Substitutions in a nanobody against a YjgF family protein

The target is a putative translation initiation inhibitor of the YjgF family from Congregibacter, possibly one domain of it: MYLKLFVFMTLACISLVSQSEELKPEYFSLRPEVEKAYGYIHAVKIGNDVKISGAVSMNDDGSPTAVGDIEQQMINVYADLQKVLEHYELGFSNVIVENVFTTDMAAFLEVSGDYRNKIYKGEFPTGSWLEVKGLALPEFMIEIELEAYSPH

The starting nanobody, numbered sequentially rather than by an antibody scheme: QVQLVESGGGLVQPGGSLRLSCAASGSTSPHDPKGWYRQAPGKQRELVAHIYVLGGTDYADSVKGRFTISRDNAKNTVYLQMNSLKPEDTAVYYCNERNPPPGPPSAGLGGAEESWGQGTQVTVSS

Predicted structure:
Amino acid sequence: MYLKLFVFMTLACISLVSQSEELKPEYFSLRPEVEKAYGYIHAVKIGNDVKISGAVSMNDDGSPTAVGDIEQQMINVYADLQKVLEHYELGFSNVIVENVFTTDMAAFLEVSGDYRNKIYKGEFPTGSWLEVKGLALPEFMIEIELEAYSPH
Amino acid sequence: QVQLVESGGGLVQPGGSLRLSCAASGSTSPHDPKGWYRQAPGKQRELVAHIYVLGGTDYADSVKGRFTISRDNAKNTVYLQMNSLKPEDTAVYYCNERNPPPGPPSAGLGGAEESWGQGTQVTVSS
């Protein structure tokens, strides 16, 4: 009687432990060929967490766009990030961290306020803004990386 | 370390053509962006053309329609085809390679590293 109860309790515990599922990463490439060439992927979702690599203003072939125009580069960067968020059925309201890397902080501060307020509607994420010596190519003036939370 | 060796320069008459080559060796990737710059005596080095990771190109306005950048990834070599040459194209032409760190665009060392060749002279004169 105790042996059968012990085995049943052991099997029930094993079943409960085995229902503690492994979270499976859901990867997404915005530009698969560029990302493969440089050895990264644009995003991953693991459970409720979405990690998003920094976006820069570029064509699908990896060439820079809006060269010398930080405002247009910023707009292009946010457009790419929107595509990544939409892939996971999210929006900027789900963003919890935003890190900005720019080669010209003064120019970024001048152009970003109204645009970011439109994007976040006054509910800003956490994050850091850093002036950097450069990005992967000299033509890139701004890069923005995000972390998002998926409630489902 | 990257080594870049240019060749194909020379003396040519106005309206003529030249093809420059730049062979890359060392710690380089055939996919790394490459470019051509030029410097005339007493002037600053200026961009001529770039070629990017998937073959996208960019040209200085002064050479658009006359010059074509291309590459052969198997030989890790970049070319500049120069047609309809003008005296104002006279310069030392330098090959450039941008060596971004692996990873996303923000990865690494606070900027792309660049490598330069020693240059090849192009002289366009009647």
């Amino acid at each position: 009687m105790y042996l059968k109860l012990f085995v049943f309790m052991t099997l029930a515990c094993i079943s409960l432990v085995s229902q503690s599922e492994e979270l499976k990463p859901e990867y997404f490439s915005l530009r698969p060929e560029v990302e493969k060439a440089y050895g990264y992927i644009h995003a991953v979702k693991i459970g409720n967490d979405v990690k998003i690599s920094g976006a820069v203003s570029m064509n699908d072939d990896g060439s820079p766009t809006a060269v010398g125009d930080i405002e247009q580069q910023m707009i292009n960067v946010y457009a790419d990030l929107q595509k990544v968020l939409e892939h996971y059925e999210l929006g900027f309201s789900n963003v919890i961290v935003e890190n900005v890397f720019t080669t010209d902080m003064a120019a970024f501060l001048e152009v970003s306020g109204d645009y970011r307020n439109k994007i976040y509607k006054g509910e800003f994420p956490t994050g850091s803004w850093l002036e950097v010596k450069g990005l992967a190519l000299p033509e890139f003036m701004i890069e923005i990386e995000l972390e998002a939370y998926s409630p489902h | 370390q990257v080594q870049l060796v240019e060749s194909g320069g020379g003396l040519v008459q106005p309206g003529g053509s030249l093809r420059l080559s730049c062979a890359a060796s060392g710690s380089t990737s055939p996919h790394d962006p490459k470019g051509w710059y030029r410097q005339a005596p007493g002037k600053q080095r200026e961009l001529v053309a770039h070629i990017y990771v998937l073959g996208g190109t960019d040209y200085a306005d002064s050479v658009k329609g006359r010059f074509t950048i291309s590459r052969d990834n198997a030989k890790n070599t970049v070319y500049l085809q120069m047609n309809s040459l003008k005296p104002e194209d006279t310069a030392v032409y330098y090959c450039n390679e941008r060596n971004p760190p692996p990873g996303p665009p923000s990865a690494g060392l606070g900027g792309a590293e660049e490598s330069w060749g020693q240059g090849t002279q192009v002289t366009v004169s009647s």

All structures here are computed, and the effect of each substitution is inferred from those predictions rather than measured.

The first variant changes two residues in the binder's CDR3 loop, glycine 103 to leucine and proline 105 to lysine. Gly103 makes a backbone hydrogen bond with target Tyr38, while Pro105 rests against target Tyr40 and Val56 and bonds through its backbone to Ala136. The pair is predicted to be damaging, and the model finds no reliable placement for the binder. A charge on that nonpolar surface could be costly, as could the loss of glycine's flexibility.

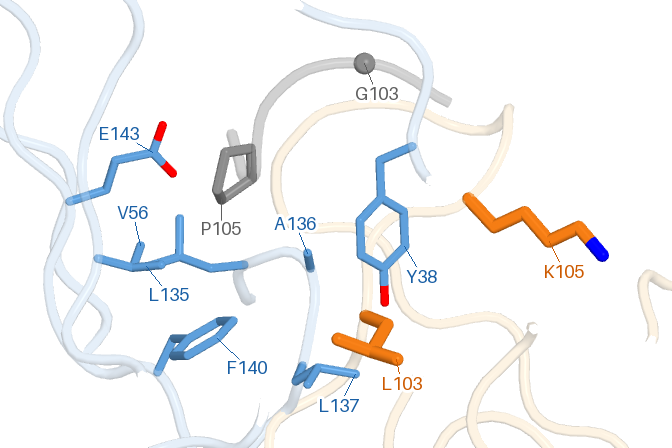
Glycine 103 to leucine and proline 105 to lysine, overlaid on the earlier pose near target Tyr38, Val56 and Ala136, with old side chains gray, new ones orange and target residues blue. The close-ups each come from a single predicted structure, whose polar contacts are dashed; the description keeps to bonds found in a majority of the models.

Again from the starting design, histidine 50 to phenylalanine in CDR2 is combined with proline 105 to valine. His50 only grazes target Glu139, and Pro105 lies on target Tyr40 and Val56. This variant ranks lower, with an uncertain binding position. Valine keeps position 105 nonpolar but adds little reach, and phenylalanine removes a polar group near an acid; either may be responsible.

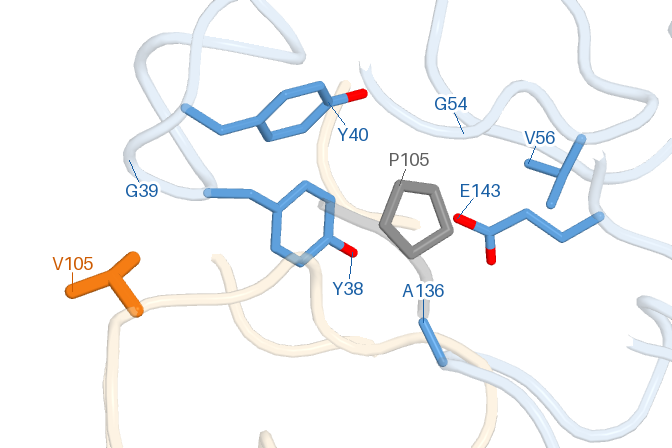
Proline 105 to valine, overlaid on the earlier pose near target Tyr40, Val56 and Ala136.

Next come proline 102 to tyrosine and proline 104 to glycine, both in CDR3. Pro102 brushes target Tyr38, and Pro104 sits against target Tyr40. Predicted binding is weaker, and no dependable complex emerges. Proline restricts the backbone, so removing two may leave the loop too floppy to hold its shape.

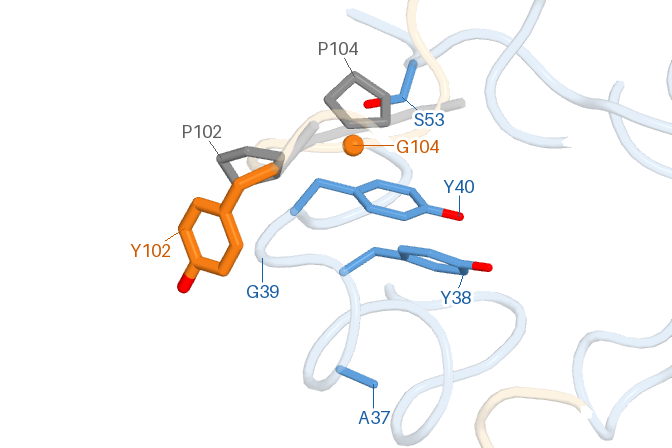
Proline 104 to glycine and proline 102 to tyrosine, with target Tyr38, Tyr40 and Ser53.

A single substitution in CDR2 takes leucine 54 to asparagine. The leucine lies against target Glu33, Val34 and Asp61 and shares a backbone hydrogen bond with Asp61. The change is predicted to impair binding and leaves the pose unresolved. Despite the nearby acids, leucine's contribution is probably nonpolar contact with target Val34 and the carbon portions of its neighbours, which asparagine would supply poorly.

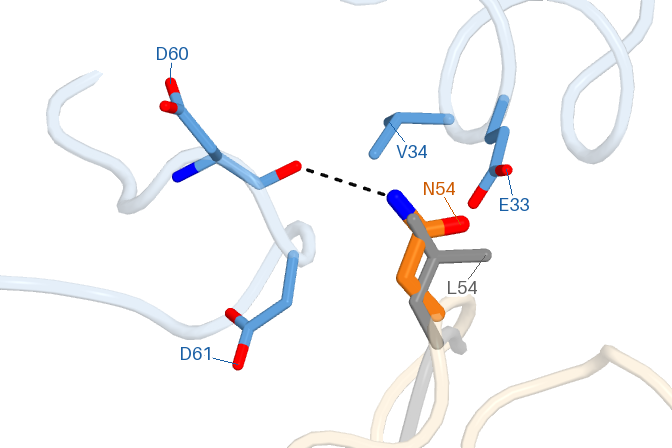
Leucine 54 to asparagine, with target Glu33, Val34, Asp60 and Asp61.

Proline 104 to alanine is then paired with alanine 112 to valine, also in CDR3. Pro104 contacts target Tyr40, whereas Ala112 just reaches target Leu135 and Ala136. The result is a predicted loss, without a trustworthy structure. Alanine may loosen the loop, or valine may crowd the edge of the interface.

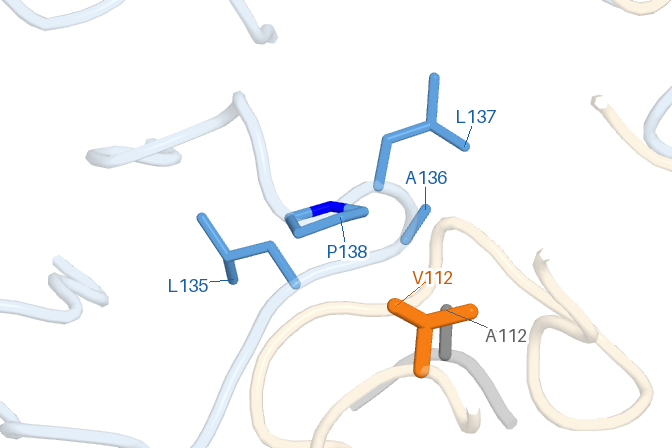
Alanine 112 to valine, with target Leu135, Ala136, Leu137 and Pro138.

Glycine 108 to aspartate alters a CDR3 residue that has no consistent contact with the target. It ranks lower than the starting design, and the binder cannot be placed with confidence. The contacts do not explain this, though the loop may need a backbone angle that glycine allows.

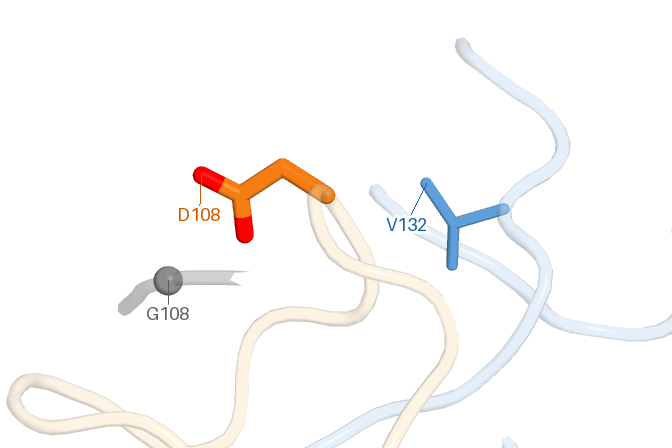
Glycine 108 to aspartate, overlaid on the earlier pose near target Val132.

Glycine 103 to leucine returns, now with proline 104 to methionine. The old residues provide the backbone bond to target Tyr38 and a contact with target Tyr40. Together the substitutions are predicted to be damaging, and the pose is again unsettled. The glycine and proline may form a turn that larger side chains cannot reproduce.

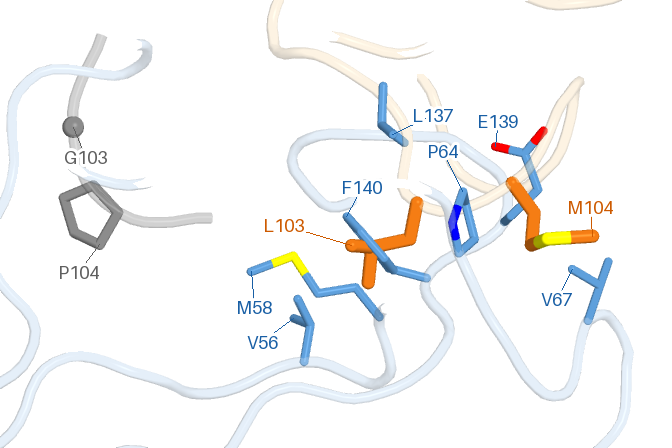
Glycine 103 to leucine and proline 104 to methionine, overlaid on the earlier pose with target Val56, Met58, Leu137 and Phe140.

Elsewhere in CDR3, arginine 98 to glutamate comes with glycine 110 to glutamine. Arg98 leans on target Leu137 and Pro138 and forms a salt bridge with Glu139; Gly110 skims target Lys133 and Gly134. Predicted binding weakens, with no clear arrangement of the two proteins. Repulsion between the new glutamate and target Glu139 is plausible, although the glutamine may also contribute.

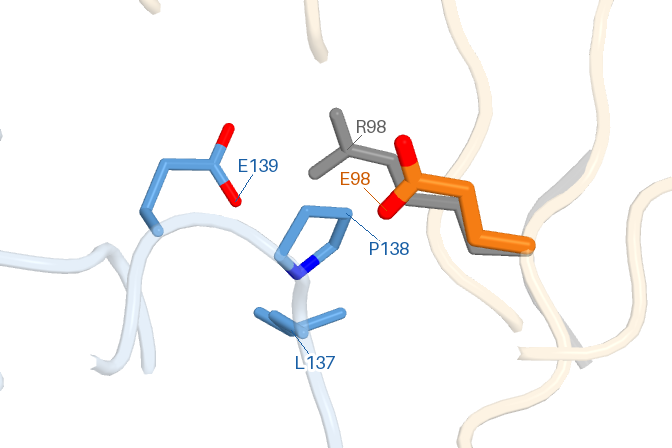
Arginine 98 to glutamate, overlaid on the earlier pose near target Leu137, Pro138 and Glu139.

The next variant carries proline 33 to arginine in CDR1 and proline 105 to leucine. Pro33 touches target Leu137, and Pro105 has its contacts with target Tyr40, Val56 and Ala136. This combination is predicted to be advantageous and becomes the working design. Arg33 stays on target Leu137 and forms a salt bridge with Glu139, while binder Arg98 gives up both partners. Leu105 keeps proline's contacts, including the backbone bond, and extends to target Tyr38 and Met58. Binder His31 also meets target Tyr38, as binder Val53 leaves it. Fuller nonpolar packing and a differently placed salt bridge could each account for the gain.

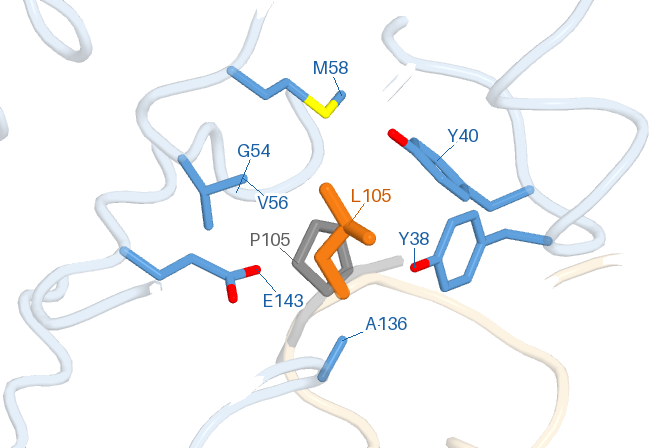
Proline 105 to leucine, with target Tyr38, Tyr40, Val56, Met58 and Ala136.

On this working design, leucine 54 to lysine replaces the side chain lying against target Glu33, Val34 and Asp61. The predicted loss is large, and no convincing pose remains. A positive charge might seem suited to the target's acids, but the asparagine and lysine results together suggest that nonpolar packing matters more here.

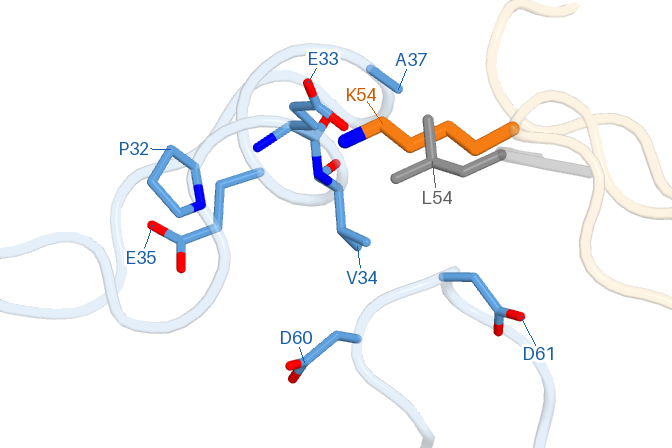
Leucine 54 to lysine, overlaid on the earlier pose near target Glu33, Val34, Asp60 and Asp61.

Histidine 50 to tyrosine is tried with proline 104 to leucine. In the working design these residues make only glancing contact, with target Glu139 and Tyr40 respectively. The variant ranks far lower and has no reliable binding mode. Such light contacts do not account for so large a drop, which may instead reflect crowding at position 50 or a reshaped CDR3.

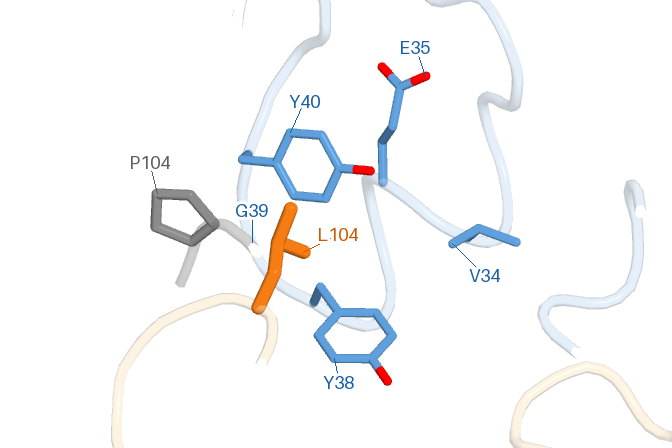
Proline 104 to leucine, overlaid on the earlier pose near target Tyr38, Gly39 and Tyr40.

Leucine 105 to proline, a reversion, is joined by serine 106 to arginine. Leu105 covers target Tyr38, Tyr40, Val56, Met58 and Ala136, and Ser106 makes a hydrogen bond involving the backbone with target Glu143. Predicted binding is much weaker, and the model cannot settle on a complex. Proline presumably surrenders some packing, and arginine may be too bulky for the serine's place despite its complementary charge.

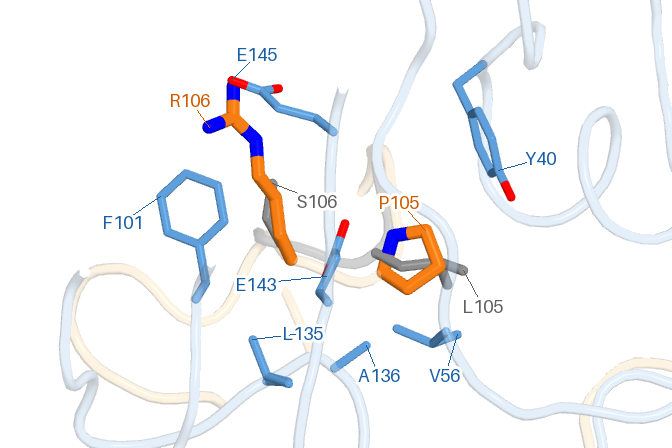
Leucine 105 to proline and serine 106 to arginine, with target Tyr40, Val56, Ala136 and Glu143.

Proline 100 to valine changes a CDR3 residue that rests on target Ala136. It is predicted to improve binding and is carried into the working design. Val100 now contacts target Tyr38 and Leu137 instead, and binder Val53 regains Tyr38. Binder Leu54 loses its backbone bond to target Asp61, and binder Leu105 slips off target Tyr40. The branched side chain seems to fit between two large hydrophobic residues well enough to outweigh those losses, so not every CDR3 proline is needed.

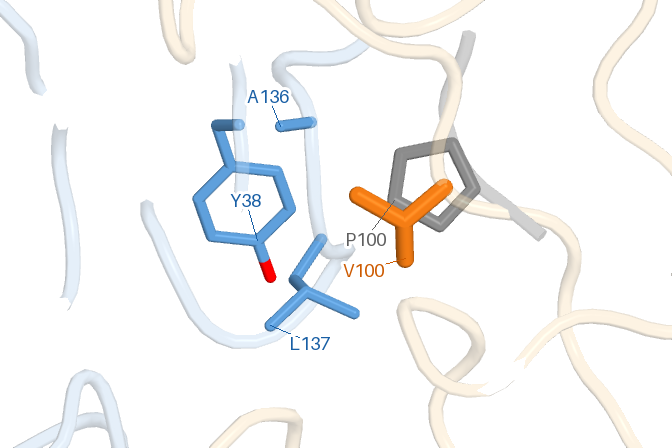
Proline 100 to valine, with target Tyr38, Ala136 and Leu137.

Leucine 105 to serine follows, alone. The leucine now contacts target Tyr38, Val56, Met58, Ala136 and Phe140, with its backbone bond to Ala136 intact. The substitution is predicted to be severely damaging. Ser105 loses all of these and only grazes target Gly54 and Glu143. Binder Leu54 recovers its bond to target Asp61 and binder Ser106 gains one to target Glu143, but they do not compensate. A small polar side chain apparently leaves an important hydrophobic pocket empty.

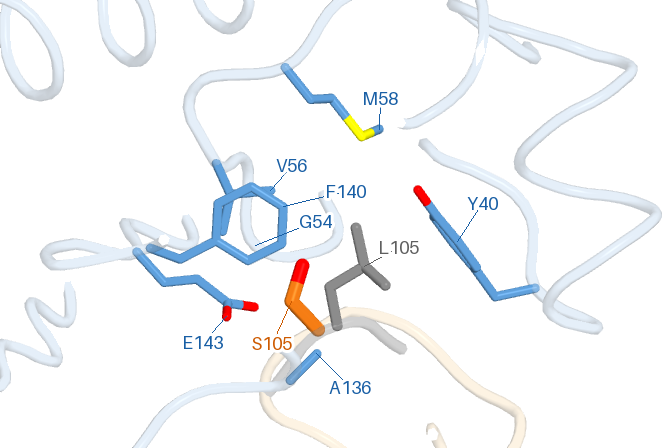
Leucine 105 to serine, with target Gly54, Val56, Met58, Phe140 and Glu143.

Arginine 98 to lysine is combined with proline 104 to isoleucine. Arg98 by now contacts only target Pro138, and Pro104 lies against target Tyr40. The variant ranks far below the working design, with its placement in doubt. Lysine preserves the charge, so suspicion falls on the proline, although arginine's shape could matter too.

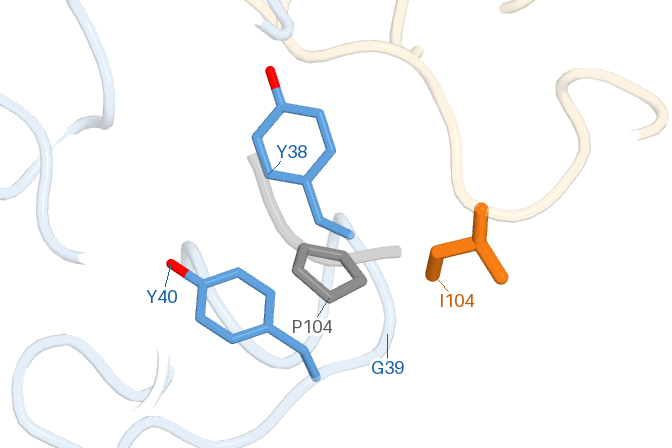
Proline 104 to isoleucine, overlaid on the earlier pose near target Tyr38, Gly39 and Tyr40.

Two CDR3 substitutions come next, asparagine 99 to lysine and leucine 105 to phenylalanine. Asn99 has no stable target contact, while Leu105 occupies the pocket around target Val56, Met58 and Phe140. Predicted binding is stronger, and both enter the working design. Phe105 retains all of leucine's contacts and adds target Val34 and Tyr40, whereas Lys99 merely brushes target Ala136. Binder His31 gains a hydrogen bond involving the backbone with target Tyr38, and binder Pro101 and Pro104 meet target Ala136 and Ser53, respectively. The aromatic ring probably fills the pocket better, but its effect is not separated from the lysine's.

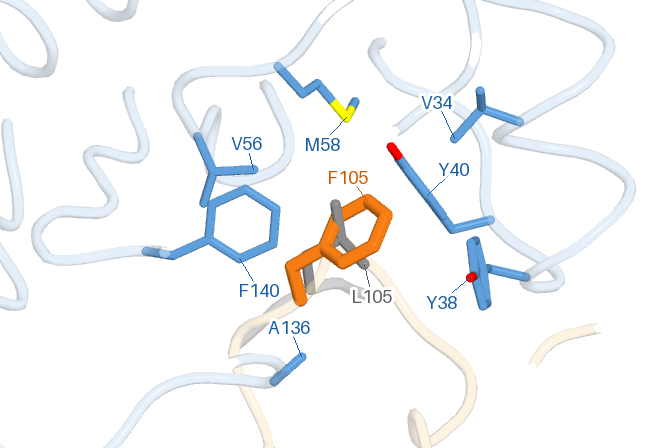
Leucine 105 to phenylalanine, with target Val34, Tyr38, Tyr40, Val56, Met58 and Phe140.

Valine 53 to isoleucine in CDR2 accompanies phenylalanine 105 to proline. Val53 touches target Tyr38, and Phe105 spans the pocket from target Val34 to Phe140. The pair is predicted to impair binding, so neither is kept. Ile53 adds target Ala37, but Pro105 retains only target Tyr40, Val56 and the backbone bond to Ala136. Binder His31 also loses its hold on target Ala37 and Tyr38. The emptier pocket is the likelier cause, though isoleucine may help displace the histidine.

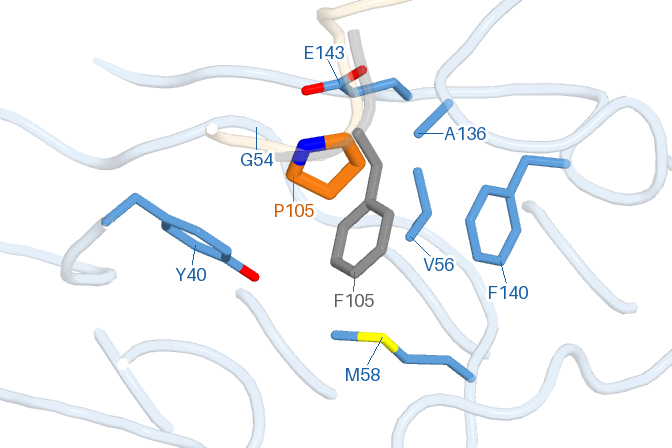
Phenylalanine 105 to proline, with target Tyr40, Val56, Met58, Ala136 and Phe140.

The best design overall carries proline 33 to arginine, asparagine 99 to lysine, proline 100 to valine and proline 105 to phenylalanine. It ranks far higher than the start, and its interface is predicted with confidence: QVQLVESGGGLVQPGGSLRLSCAASGSTSPHDRKGWYRQAPGKQRELVAHIYVLGGTDYADSVKGRFTISRDNAKNTVYLQMNSLKPEDTAVYYCNERKVPPGPFSAGLGGAEESWGQGTQVTVSS

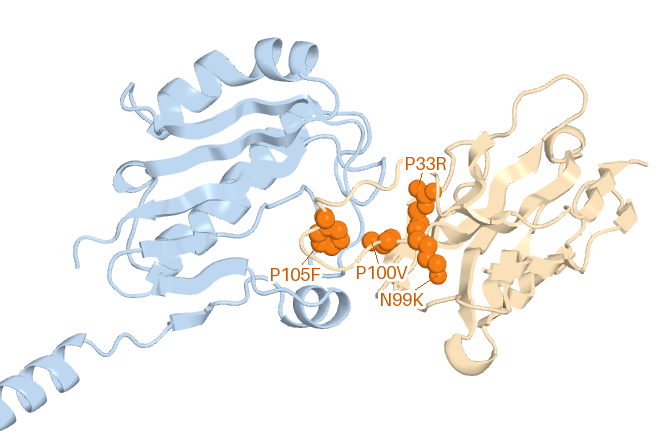
The final complex, with the target pale blue, the binder pale orange and side chains that differ from the start as orange spheres.

Against this target, the predictions favor a large hydrophobic side chain at binder position 105, filling the pocket of target Val34, Tyr38, Tyr40, Val56, Met58, Ala136 and Phe140. The best design has phenylalanine there; serine is strongly disfavored, and variants with lysine, valine or a restored proline all rank lower. They also favor valine at binder position 100, against target Tyr38 and Leu137, and leucine rather than a polar or positive residue at 54. Target Glu139 is met by a salt bridge from binder Arg33 and a hydrogen bond from binder Tyr52, while binder His31 and Val53 help enclose target Tyr38.

The predictions also favor preserving the CDR3 shape that lets binder Gly103, Phe105 and Ser106 hydrogen bond to target Tyr38, Ala136 and Glu143, respectively. Aspartate at binder position 108 is best avoided. So, more tentatively, is replacing binder His50, Arg98, Gly103, Pro104 or Ser106: every such variant is a predicted loss, but each also carries a second substitution.